Q: How can a binder cover a site where exposed aromatic and aliphatic side chains sit among positive charges and loop backbone that needs hydrogen-bond partners? The target is a bacterial acylphosphatase, and the binder is an 83-residue helical miniprotein.

Target sequence: MRSSKIRVHAVYRGRIQGVGFRFTAQRYANEIGVTGYVKNLWSGQVEIVAEGEREKVETFLEKIKNGLLSRYIDDVETHYSEYTGAFRDFHVRF

Starting binder: SIIEEIIEEIKKLMKKFMKSNDRKEMRKLLKEIQKLFNELIKEVEEEMEEERKEGGLSKKMEKTIEEVVELFKIMIFFEDLLQ

Here is the predicted structure of the unmutated complex.
Amino acid sequence: MRSSKIRVHAVYRGRIQGVGFRFTAQRYANEIGVTGYVKNLWSGQVEIVAEGEREKVETFLEKIKNGLLSRYIDDVETHYSEYTGAFRDFHVRF
Amino acid sequence: SIIEEIIEEIKKLMKKFMKSNDRKEMRKLLKEIQKLFNELIKEVEEEMEEERKEGGLSKKMEKTIEEVVELFKIMIFFEDLLQ
């Protein structure tokens, strides 16, 4: 049967570094139950990789879109791919 | 309000952090501040959801979000000091 788990790679643009974006993303991930990481990029963008059940990954992305810091997000580029199982938690990566 | 009360408590703990010379005390204070931020985010997002149902975020809520972000900047600075 086809796996219901997926992976997403999302890159956020905006005034989002240094405003609590990584703290907030980790909070949402832990509440919803997705694994992966959030990382500040040198470009000023923020990278998120998330894995889990499709519905949970989509809920996670919607929480970010509609959350506390949504007004600070100008743009997001997303790419979905096959679940890898590479993560045991959701962590802040440096 | 609950939001204002949490913000004021965070500010009190931040003042104690700034006055402390004891790294163990500072780490303890930072953990308390982080816990209060979790509560603050929850309360603010619940209020945001209610305001969106009523036609959009108020100017008061927009100012509250800006204040929370400024407090985040201070917390990040404290985290960096204790690296």

A: It has to bury the greasy groups while keeping the polar ones satisfied. Every structure and binding effect here is a computer prediction, not a measurement. Each trial modifies the best design so far, the reference, and is compared with it. Only improvements carry forward.

Q: What does F72I do to affinity for the target?

A: It raises predicted affinity, and the variant becomes the reference. On binder helix 3, Phe72 lies against target Val19, Gly20 and Phe23, whereas isoleucine keeps only Phe23. Target Arg27 also trades a salt bridge with binder Glu45 for a hydrogen bond with binder Asn38. The smaller side chain may let the helices settle differently.

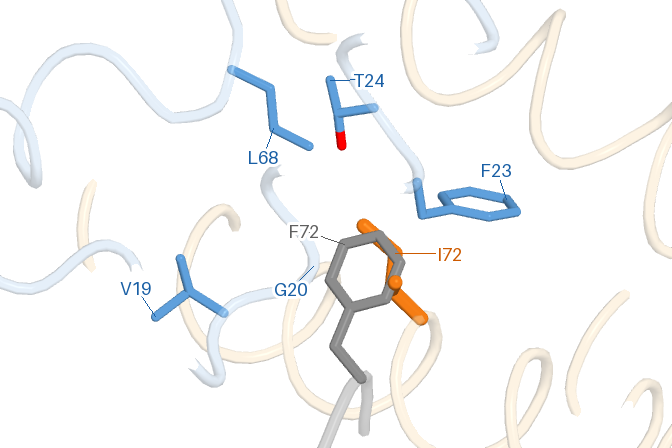
F72I near target Val19, Gly20 and Phe23, with the old side chain gray, the new one orange and target residues blue. Each close-up shows one of several predicted models, with close polar atoms joined by dashes; the discussion ignores those that don't recur across predictions.

Q: Summarise the binding consequence of I76V.

A: Predicted binding is essentially unaltered, so the reference stays. Both side chains touch target Phe23, suggesting that isoleucine's extra carbon adds little.

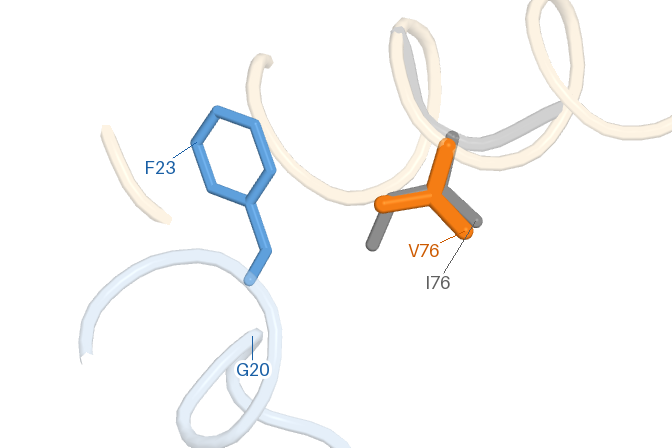
I76V beside target Gly20 and Phe23.

Q: Estimate whether E45F with V68Y improves, impairs or maintains binding.

A: It likely impairs binding severely. Glu45, on binder helix 2, hydrogen-bonds to target Tyr28 and the Leu68 backbone and pairs with Lys63. Phenylalanine can do none of this. Binder Tyr68 adds a hydrogen bond to target Thr24, but binder Ile65 loses its packing. Either substitution could be responsible.

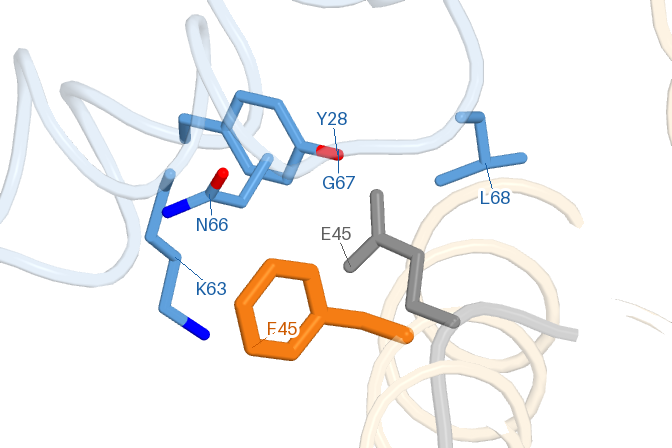
E45F among target Tyr28, Lys63, Gly67 and Leu68.

Q: Is binding lower or higher after E45D?

A: Higher, as modelled, making this the reference. Aspartate keeps both hydrogen bonds while giving up the salt bridge to target Lys63, and binder Ile41 gains contact with target Tyr28. The shorter acid may draw helix 2 closer.

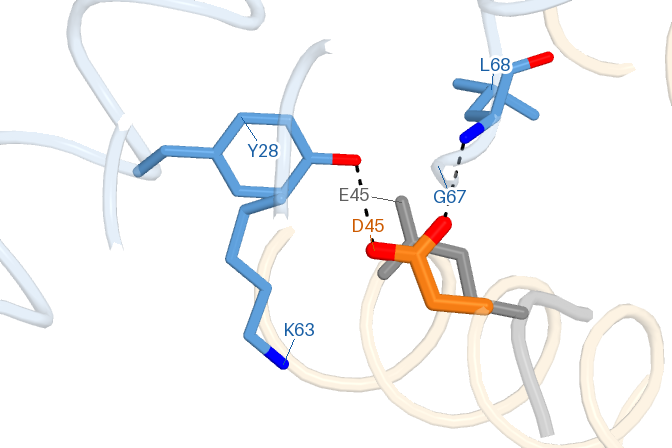
E45D with target Tyr28, Lys63 and Leu68.

Q: Suppose V68M were introduced. What would happen?

A: Binding would probably weaken greatly. Binder Val68 rests against target Leu68, and the longer methionine may not fit there. The variant cannot be placed reliably on the target, so that remains a guess.

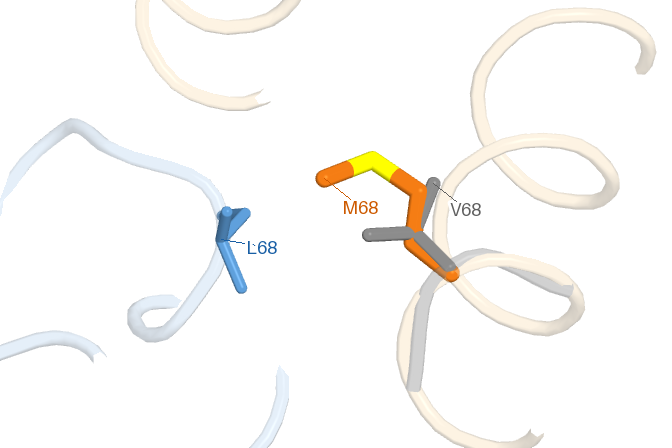
V68M beside target Leu68.

Q: What do F37M, N38Q and E67K together do to affinity?

A: They reduce predicted affinity. Binder Met37 still meets target Phe23, but Gln38 only leans on target Arg27, where Asn38 makes a hydrogen bond. Binder position 67 has no lasting contact either way. Losing that bond or the aromatic ring may matter, but the effects are not separated.

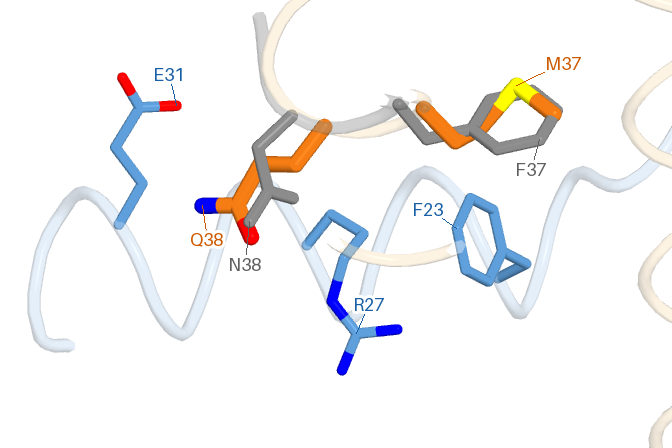
N38Q and F37M near target Phe23, Arg27 and Glu31.

Q: Summarise the consequence of I65L with I72Q.

A: Sharply reduced binding is predicted, with no dependable bound arrangement. In the reference, binder Ile65 touches target Leu68 and Arg71, and binder Ile72 touches target Phe23. A polar amide may suit that greasy patch poorly, though altered branching at 65 could also hurt.

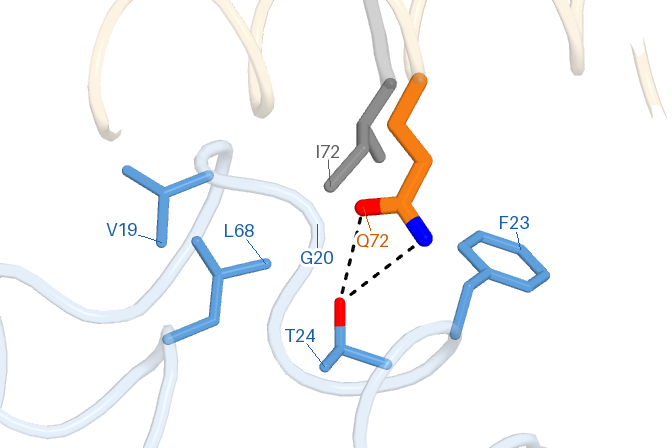
I72Q among target Val19, Phe23 and Leu68.

Q: Estimate the effect of I41D, D45R and E79M.

A: They likely impair binding. Binder Asp41 gains a salt bridge to target Arg27, and binder Met79 reaches target Phe23. However, binder Arg45 loses both of aspartate's hydrogen bonds and brings positive charge near target Lys63, which plausibly outweighs those gains.

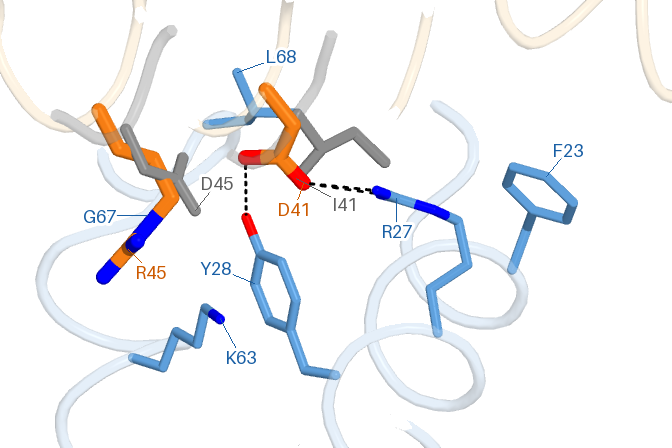
D45R and I41D near target Arg27, Tyr28 and Lys63.

Q: Is binding lower or higher after R52I, E66M and K73T?

A: Far lower, by prediction, and the bound geometry is uncertain. In the reference, binder Arg52 hydrogen-bonds to target Ser70 and the Asn66 backbone, binder Glu66 pairs with target Arg71, and binder Lys73 grazes target Gly18. Hydrophobic side chains at 52 and 66 cannot supply those polar links, a possible cause.

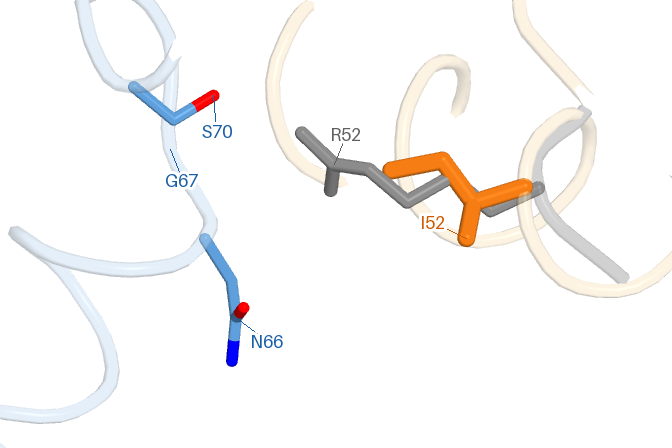
R52I, overlaid on the earlier design's pose, near target Asn66, Gly67 and Ser70.

Q: Suppose R52P were introduced alone.

A: Binding would probably weaken. Proline loses the hydrogen bonds to target Asn66 and Ser70 and may also disturb binder helix 2. New contacts elsewhere apparently do not compensate.

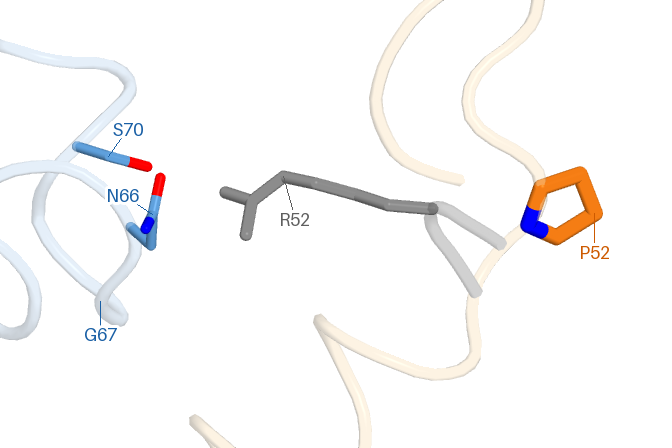
R52P near target Asn66, Gly67 and Ser70.

Q: What does D45G do to affinity?

A: It greatly reduces computed affinity. Glycine loses the hydrogen bonds to target Tyr28 and the Leu68 backbone, along with the packing against Gly67. This single substitution suggests that binder Asp45 is an anchor, although glycine may also loosen the helix.

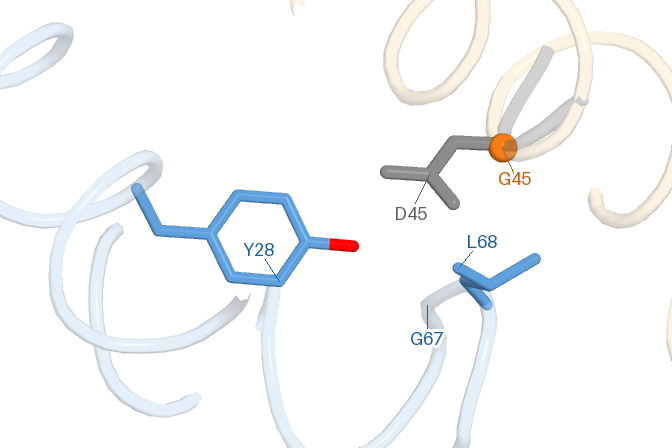
D45G with target Tyr28, Gly67 and Leu68.

Q: Summarise the consequence of Q34E with D45E.

A: Reduced binding is expected. Binder position 34 loses a faint contact with target Arg27. Binder Glu45 regains its salt bridge to target Lys63, but binder Ile41 leaves target Tyr28. This fits the earlier preference for aspartate, though Q34E may contribute. An extra salt bridge does not guarantee a gain.

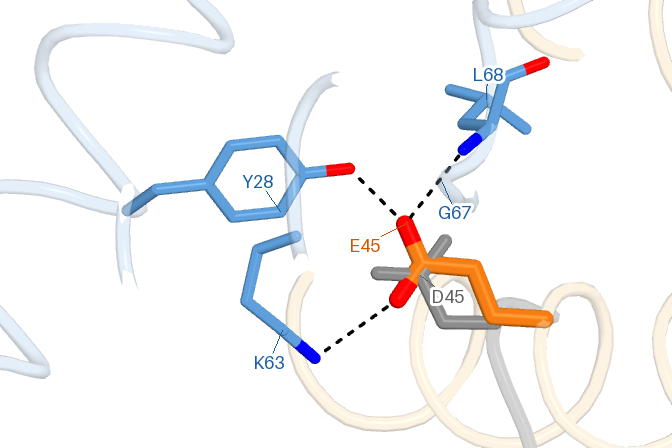
D45E with target Tyr28, Lys63 and Leu68.

Q: Estimate whether I72L with I76V improves, impairs or maintains binding.

A: It likely improves binding, and both substitutions enter the reference. Each gives up firm packing against target Phe23 and only brushes the target. Meanwhile, binder Gln34 gains contact with that ring, and binder Asn38 settles against target Arg27, so the benefit may be indirect. I76V alone is neutral in an earlier reference, which hints at Leu72 without proving it.

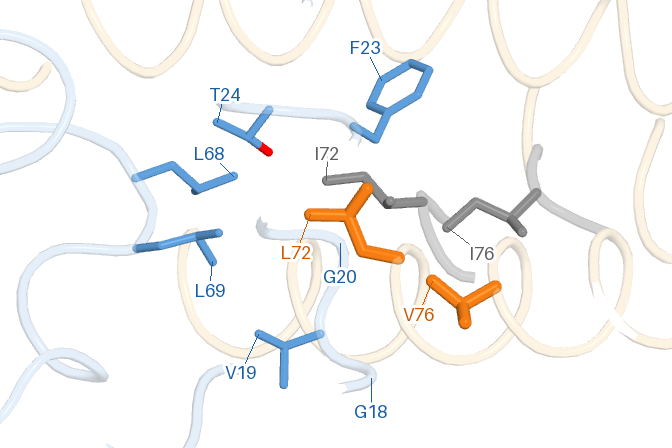
I72L and I76V near target Gly18, Val19, Gly20 and Phe23.

Q: Is binding lower or higher after N38Q alone?

A: Neither: it is predicted to be essentially the same, and the reference stays. Glutamine still lies against target Arg27 but lacks the backbone hydrogen bond, suggesting that this bond matters little here.

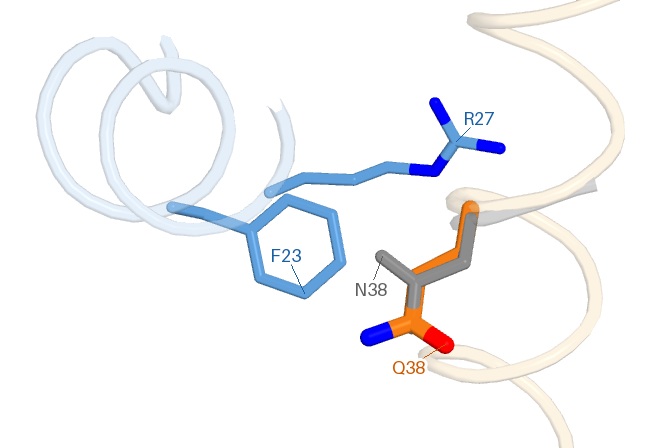
N38Q beside target Phe23 and Arg27.

Q: Suppose E9Q, E32Q and N38G were introduced.

A: Binding would likely improve, so all three carry forward. Binder positions 9, on helix 1, and 32, on helix 2, make no persistent target contact before or after. Binder Gly38 gives up asparagine's hold on target Arg27, only skimming it and Phe23. The contacts do not explain the gain, and no single substitution can take the credit.

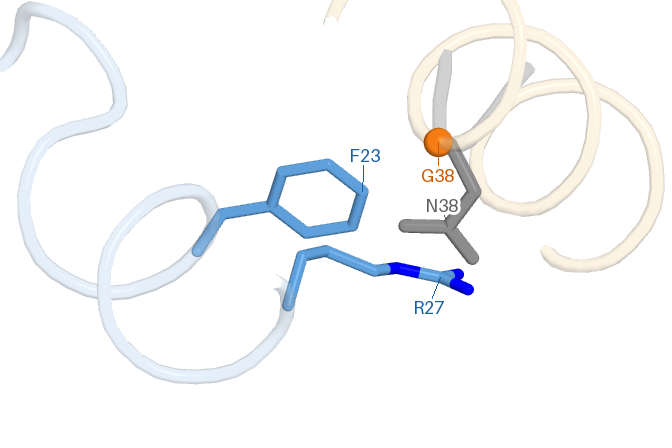
N38G beside target Phe23 and Arg27.

Q: What do M48T and M75W do to affinity?

A: They lower predicted affinity steeply. Binder Met48 covers target Gly67 and Leu68, whereas the short threonine just grazes Asn66. Binder Trp75 retains methionine's contact with target Phe23. Uncovering the loop is a plausible cause, though tryptophan's bulk may also count.

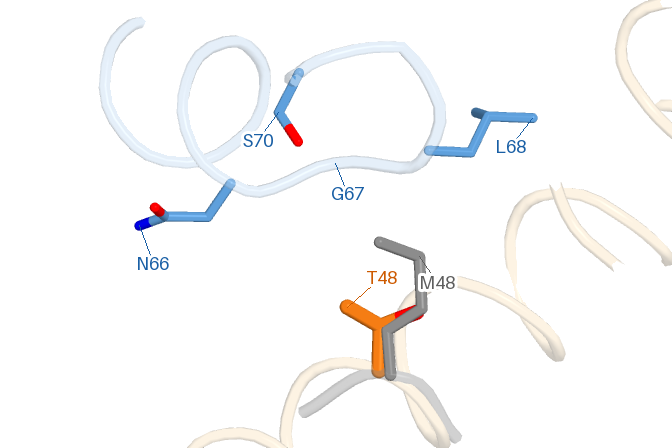
M48T near target Asn66, Gly67 and Leu68.

Q: Summarise the binding consequence of E62F.

A: Modelled binding is about unaltered, so Glu62 stays on binder helix 3. Its backbone hydrogen bond with target Arg71 gives way to phenylalanine packing against the same residue, apparently an even trade.

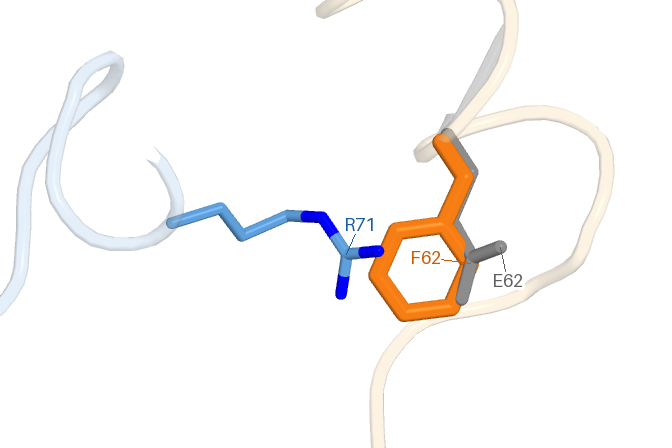
E62F beside target Arg71.

Q: Which design is best overall?

A: The reference carrying E9Q, E32Q, N38G, E45D, F72L and I76V relative to the start. It is predicted to bind far better than the starting binder, and its interface is modelled with confidence.

Final binder: SIIEEIIEQIKKLMKKFMKSNDRKEMRKLLKQIQKLFGELIKEVDEEMEEERKEGGLSKKMEKTIEEVVELLKIMVFFEDLLQ

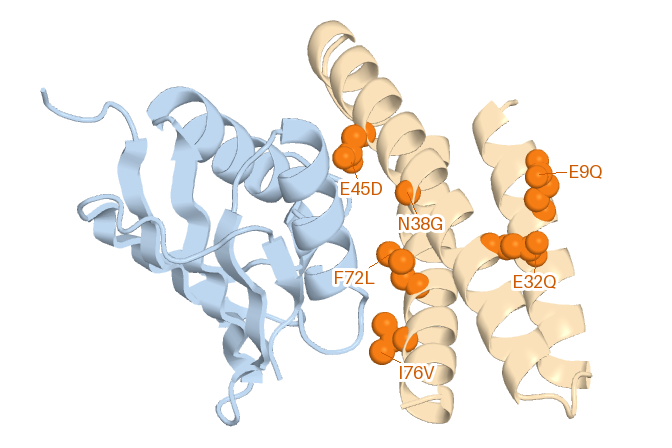
The final complex, with the target pale blue, the binder pale orange and side chains that differ from the start as orange spheres.

Q: What does this target want from a binder?

A: The predictions favor a short acid at binder position 45, bonding to target Tyr28 and the Leu68 backbone, and an arginine at 52, reaching the backbone of target Asn66.

Around these, they favor hydrophobic cover. Binder Met48, Ile65 and Val68 surround target Leu68, binder Phe37, Ile41 and Met75 meet target Phe23, and binder Val69 touches target Val19 and Tyr72. Of these, only Val68 is tested alone. A medium aliphatic side chain suits binder position 72, while 38, 62 and 76 tolerate some variety.

They disfavor glycine at binder position 45, proline at 52 and methionine at 68. Less certainly, because the substitutions come in groups, they argue against an aromatic or positive residue at 45, a short one at 48 and a polar one at 72.